Mutating a nanobody against a bacterial cupin

The target is a bacterial cupin type-2 domain-containing protein.

Target sequence: MVGLNCLEVNQVQSVHAHQGADKFYFVLEGSGRFRVGDEERQAEAGALVLAPAGISHGVVNNGNVRLSLLVAIAPPFK

Starting nanobody, numbered sequentially along the chain: EVQLVESGGGLVQPGGSLRLSCVGSGRTSSLVSVGWYRQAPGQEPEFLARIQSDDTTDYADSVKGRFTISRDLAKSTVYLQMDYLKPEDTAVYYCNALGFSPADNAWGQGTQVTVSS

In silico complex, binder last:
């Protein structure tokens, strides 16, 4: 599955996990703070963030503009 | 959940300095960032400064070089050092916390800063 997720400034996608499926974020526009497992990183446009199956992940738009993410889940999340 | 309390506001002469404090309580160890905003009467809120969990800082152009954000993790406190204050800096100053949960998103009550002779 591939989709577009947009977070306005200060919006959050709460920490969660997917069993049996990997999730990928590609930052199209803006920047965000990503948590994957116990690690946190700021990611900018052009960055790829991998959230492996079973690993917790979340993202916050802690920037100054809309954060646009291309999101892929493999295999497709039912 | 996170609660924030601002302090350090007051009356100061033009050219003076103030240090604002934003004391956090609750689940503050997981916060992503803490920022400072201000709002003057009849105006929209204005972003001033932000400090990230990795100590990266970001400033609005209007205050860059005059304001400095910092933190003391042991006291769960974020500071805004304001130097070379001008009458146009007069406003209510708010701190704001962001995290990976809606319960981590909090605003303080505000502290008044007045720059006047």
């Amino acid at each position: 599955m591939v989709g577009l997720n947009c977070l306005e400034v200060n919006q959050v996608q709460s920490v969660h996990a997917h069993q049996g499926a990997d999730k990928f974020y590609f930052v199209l526009e803006g920047s965000g703070r990503f948590r994957v497992g116990d690690e946190e990183r700021q990611a900018e446009a052009g960055a790829l963030v991998l959230a492996p199956a079973g690993i917790s992940h979340g993202v916050v738009n802690n920037g100054n503009v809309r954060l646009s993410l291309l999101v892929a889940i493999a295999p497709p999340f039912k | 959940e996170v609660q924030l309390v601002e302090s350090g506001g007051g009356l100061v002469q033009p050219g003076g300095s103030l240090r604002l404090s934003c004391v956090g309580s609750g689940r503050t160890s997981s916060l992503v960032s803490v920022g400072w905003y201000r709002q003057a009467p009849g105006q929209e809120p204005e972003f001033l400064a932000r400090i990230q969990s990795d100590d990266t800082t970001d400033y609005a152009d209007s205050v860059k070089g005059r304001f400095t954000i910092s933190r003391d993790l042991a006291k769960s406190t974020v500071y805004l050092q304001m130097d070379y204050l001008k009458p146009e800096d007069t406003a209510v100053y708010y701190c704001n916390a962001l995290g990976f949960s809606p319960a981590d998103n909090a605003w303080g009550q505000g502290t008044q800063v007045t720059v006047s002779s």

All structures and outcomes here come from computer prediction, and none has been tested experimentally.

The first trial, Q52R/D58L, changes two CDR2 residues in the starting nanobody, our initial incumbent. The old contacts are unknown because that design has no reliable placement on the target. Predicted affinity is lower. The variant cannot be placed reliably either, leaving the cause unclear.

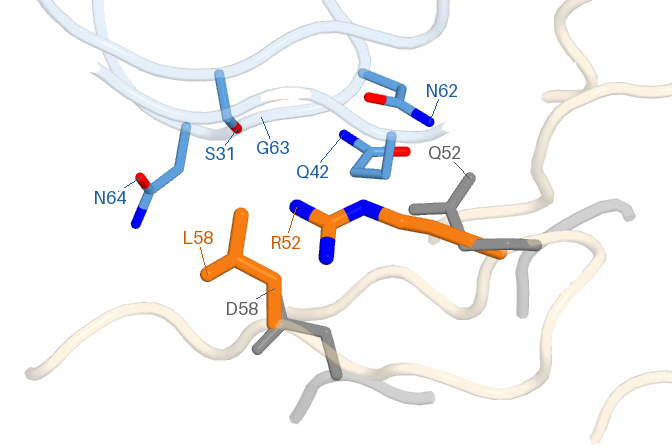
Q52R/D58L near target Gln42 and Asn62 to Asn64, with old side chains gray, new ones orange and target residues blue. In every panel, a dashed line is a polar contact in that particular model; the discussion ignores those that don't recur across predictions.

Next, D58L alone replaces the acidic Asp58, whose partners are unknown, with a hydrophobic leucine. This is predicted to diminish binding, and the binder's position remains uncertain.

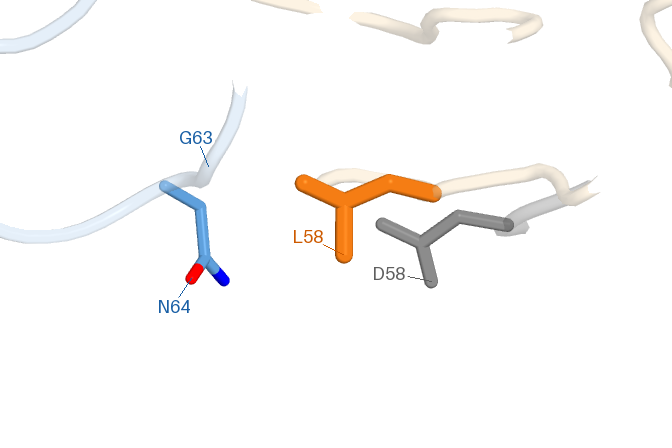
D58L beside target Gly63 and Asn64.

F100R trades an aromatic ring in CDR3, also without established contacts, for a positive charge. The predicted effect is negative. No dependable binding mode emerges to explain why.

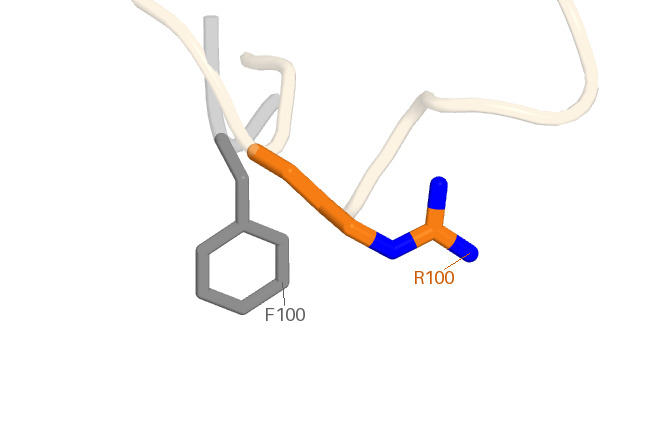
F100R, with no target residue close enough to draw.

S33L/Q52R enlarges a CDR1 serine and adds charge in CDR2, again at positions with no known partners. Predicted affinity falls, and the placement stays unresolved.

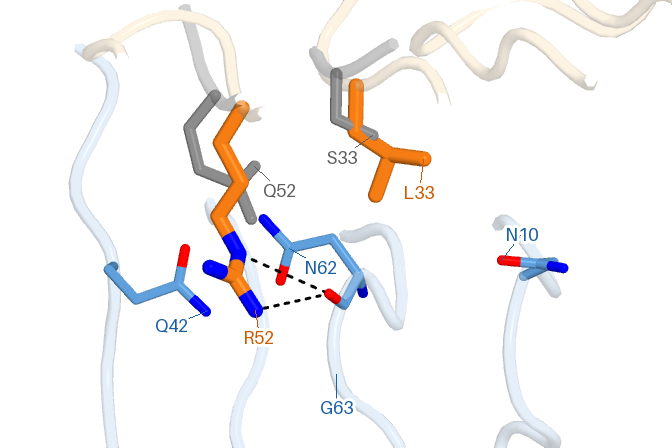
S33L/Q52R near target Asn10, Gln42, Asn62 and Gly63.

S33L by itself swaps that small polar serine for leucine and leaves Gln52 alone. It is predicted to boost binding greatly, and becomes the incumbent. The nanobody now adopts a defined position, with Leu33 against target Asn62. Leucine probably supplies a packing surface that serine is too short to offer. Comparison with the previous trial also suggests that Arg52 cancels this benefit.

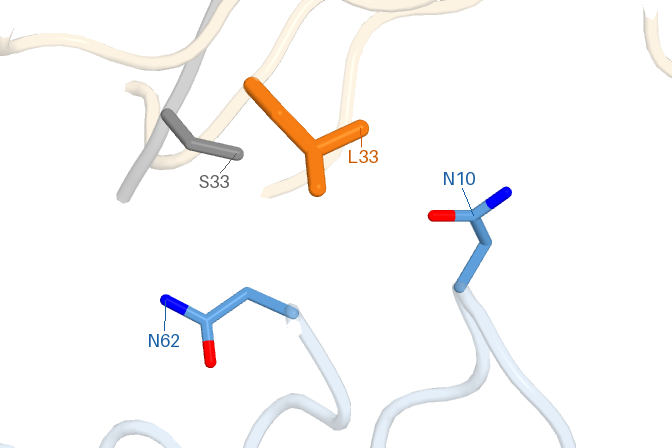
S33L with target Asn10 and Asn62.

L33S/Q52T shortens both Leu33, which rests on target Asn62, and Gln52, which packs there too and hydrogen-bonds to its side chain and backbone. The predicted effect is negative. Ser33 and Thr52 only graze the target, while binder Tyr37 and Arg50 lose hydrogen bonds to target Asn10, and Arg50 another to the Gly63 backbone. Binder Asp54 gains a salt bridge to target Arg33 and Leu98 reaches Asn62, apparently too little to compensate.

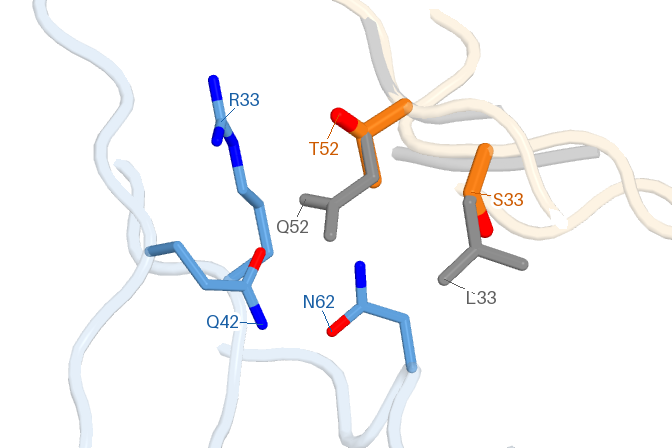
L33S/Q52T with target Arg33, Gln42 and Asn62.

L33S/Q52D alters the same Asn62 contacts, this time putting an acid at 52. Predicted affinity is lower, and the binding mode becomes uncertain. Losing leucine could explain this, so the aspartate's role cannot be separated out.

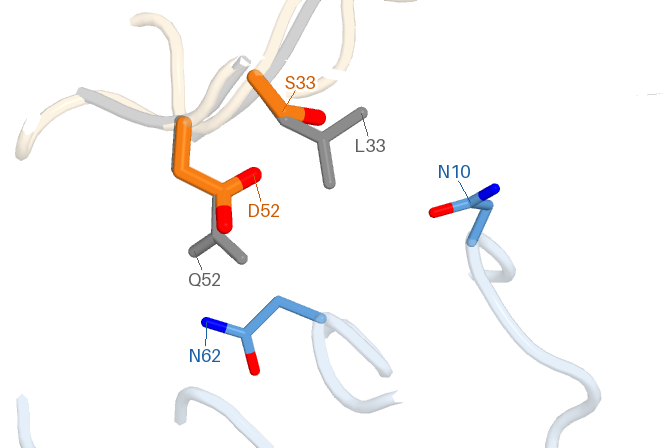
L33S/Q52D overlaid on the incumbent's pose, by target Asn10 and Asn62.

L98F introduces a ring in CDR3, where Leu98 lies against target Asn10, Val12 and Val60. It is predicted to diminish binding sharply. The variant has no trustworthy placement, perhaps because a rigid phenyl ring is too bulky for this valine patch.

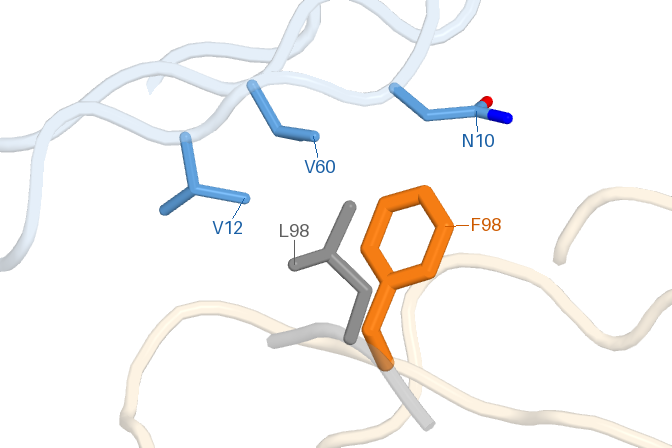
L98F among target Asn10, Val12 and Val60.

L33Y/R50I changes Leu33 and the CDR2 residue Arg50, both of which pack against target Asn62. Arg50 also hydrogen-bonds to target Asn10, Asn64 and the backbone of Asn62 and Gly63. Predicted affinity is much lower, with no settled pose. Isoleucine's side chain cannot make those bonds, and tyrosine may crowd the site; either could be responsible.

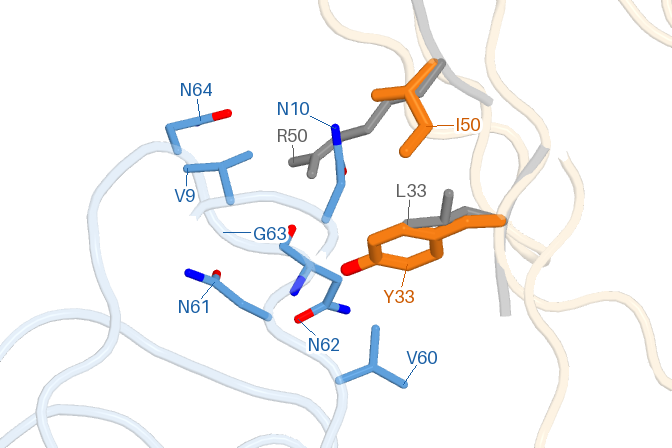
L33Y/R50I overlaid on the incumbent's pose, near target Asn10 and Val60 to Asn64.

R50H/F100W replaces that arginine together with Phe100. The phenylalanine nestles among target Val15, Arg33, Phe34, Arg35, Glu40, Gly58, Val59 and Val60, and forms a backbone-to-backbone hydrogen bond with Val15. The predicted effect is strongly negative, and the placement is again in doubt. Histidine may be too short or tryptophan too large, but the pair cannot tell us which.

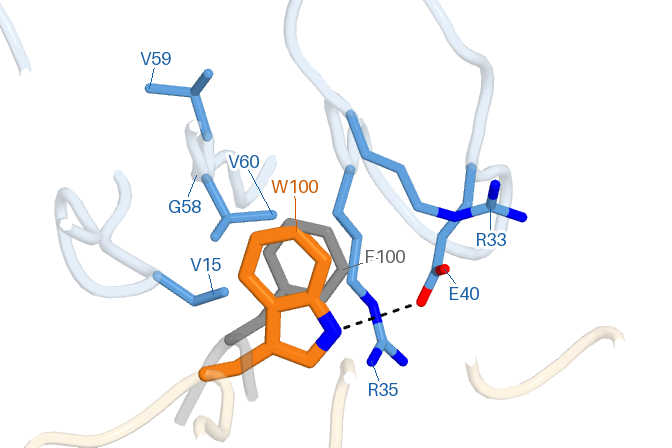
F100W, from R50H/F100W, with target Val15, Arg33, Arg35, Glu40 and Gly58 to Val60.

D58L/L98I changes Asp58, which just brushes target Asn64, and Leu98, which contacts target Asn10, Val12 and Val60. The pair is predicted to boost binding and is carried forward. Leu58 packs against Asn64, Ile98 keeps both valines, and Leu33 now also reaches Asn10 and Val60. Closer packing seems to outweigh the hydrogen bonds lost from Arg50 to Asn64 and from Gln52 to the Asn62 backbone. Neither mutation earns sole credit, although D58L's earlier result suggests that context matters.

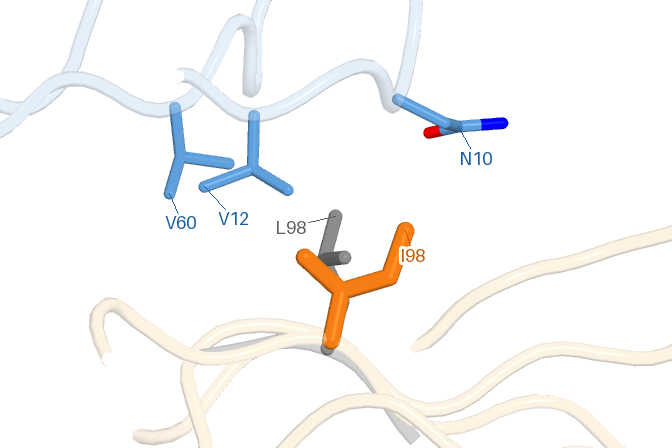
L98I, from D58L/L98I, with target Asn10, Val12 and Val60.

Q52R is now tested alone, replacing a glutamine that still touches and hydrogen-bonds to target Asn62. Predicted affinity drops steeply, and the nanobody loses its defined position. A neutral amide of glutamine's length probably suits Asn62 better than a longer, charged side chain.

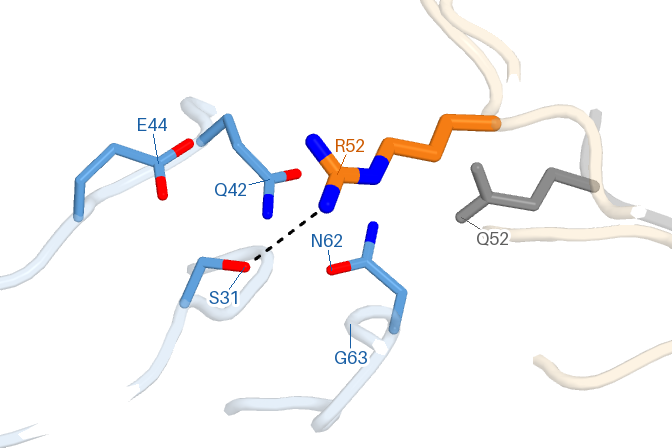
Q52R near target Ser31, Gln42, Glu44, Asn62 and Gly63.

F100W on its own enlarges the ring that sits between target Val15, Arg33 to Arg35 and Gly58 to Val60. The predicted effect is heavily negative. No reliable pose remains even with Arg50 intact, suggesting that the site accommodates phenylalanine but not tryptophan's double ring.

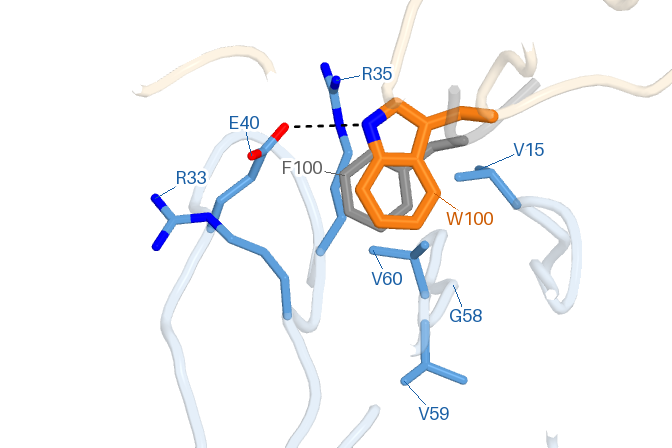
F100W with target Val15, Arg33, Arg35, Glu40 and Gly58 to Val60.

Q52R/S101W replaces Gln52, the partner of target Asn62, and CDR3's Ser101, which only skims target Ser14 and Val15. This is predicted to diminish binding. The nanobody docks differently: Arg52 forms a salt bridge with target Asp22 and touches Pro76, while Trp101 lies against target Phe34, Val36, Glu39 to Arg41 and Val49, hydrogen-bonding to Glu39. Arg52 plausibly upsets the original arrangement, and attractive contacts elsewhere need not make up for that.

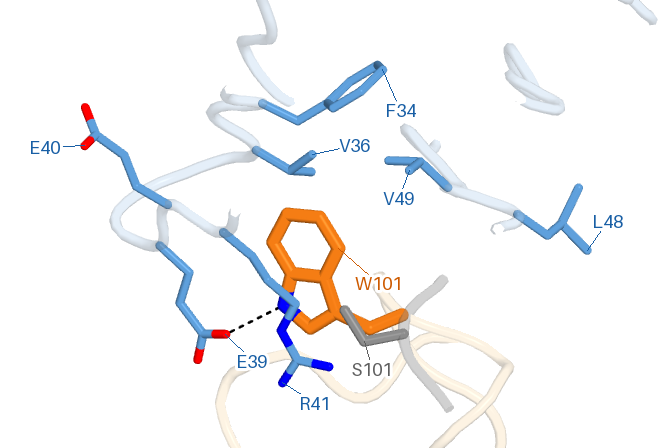
S101W, from Q52R/S101W, with target Phe34, Val36, Glu39 to Arg41, Leu48 and Val49.

I98L/S101N restores leucine where Ile98 meets target Val12 and Val60, and puts an amide at the lightly engaged Ser101. Predicted affinity is lower. Leu98 retains Val12 but loses Val60, and Asn101 makes only glancing contact with target Val15 and Arg35. The lost packing is a likely cause, though asparagine may contribute.

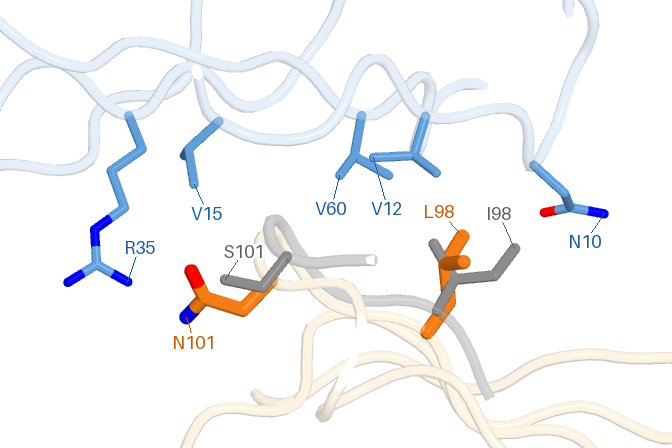
I98L/S101N with target Asn10, Val12, Val15, Arg35 and Val60.

S30E/S101W changes CDR1's Ser30, which has no lasting target contact, and Ser101, at the fringe of target Ser14 and Val15. The predicted effect is positive, making this the incumbent. Trp101 packs against Val15, whereas Glu30 sits near target Glu40, a like charge that should repel it. The added hydrophobic contact is the more plausible source of the gain, but neither mutation is tested alone.

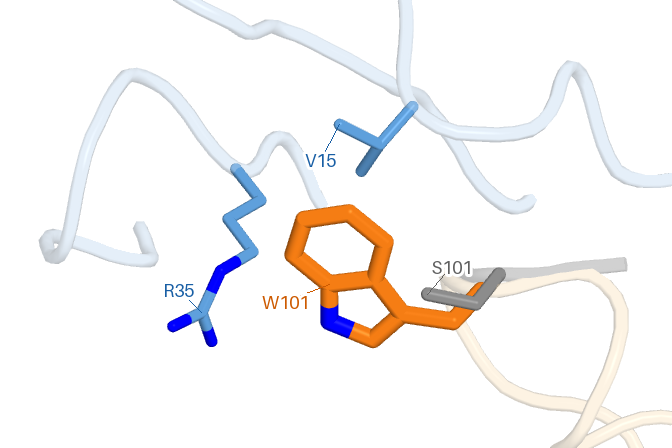
S101W, from S30E/S101W, with target Val15 and Arg35.

The best design overall carries S30E/S33L/D58L/L98I/S101W. Its predicted affinity is far higher than the starting nanobody's, although confidence in the modelled interface is only moderate.

Final sequence: EVQLVESGGGLVQPGGSLRLSCVGSGRTSELVLVGWYRQAPGQEPEFLARIQSDDTTLYADSVKGRFTISRDLAKSTVYLQMDYLKPEDTAVYYCNAIGFWPADNAWGQGTQVTVSS

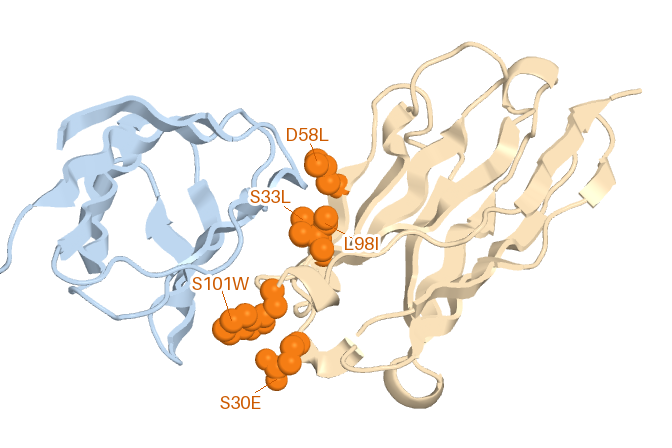
The final complex, with the target pale blue, the binder pale orange and the mutated side chains as orange spheres.

Against this target, the predictions favor closely fitted hydrophobic side chains beside a set of hydrogen-bonding ones. Binder Leu33, the one mutation shown to help by itself, covers target Asn10, Val60 and Asn62. Phe100 fills the site between target Val15, Arg35 and Val60, and an aliphatic residue at 98, here isoleucine, covers target Val12 and Val60. Leu58 and Trp101 add packing on target Asn64 and Val15, though each is favored only as part of a pair.

On the polar side, the predictions favor keeping binder Arg50 and Gln52 for the target's Asn62 loop, with Arg50 and framework Tyr37 bonding to target Asn10. The evidence for Arg50 comes from its contacts and from double mutations only. The predictions argue against serine at 33, arginine at 52, phenylalanine at 98 and tryptophan at 100, and give no clear reason to seek an acid at 30, so close to target Glu40.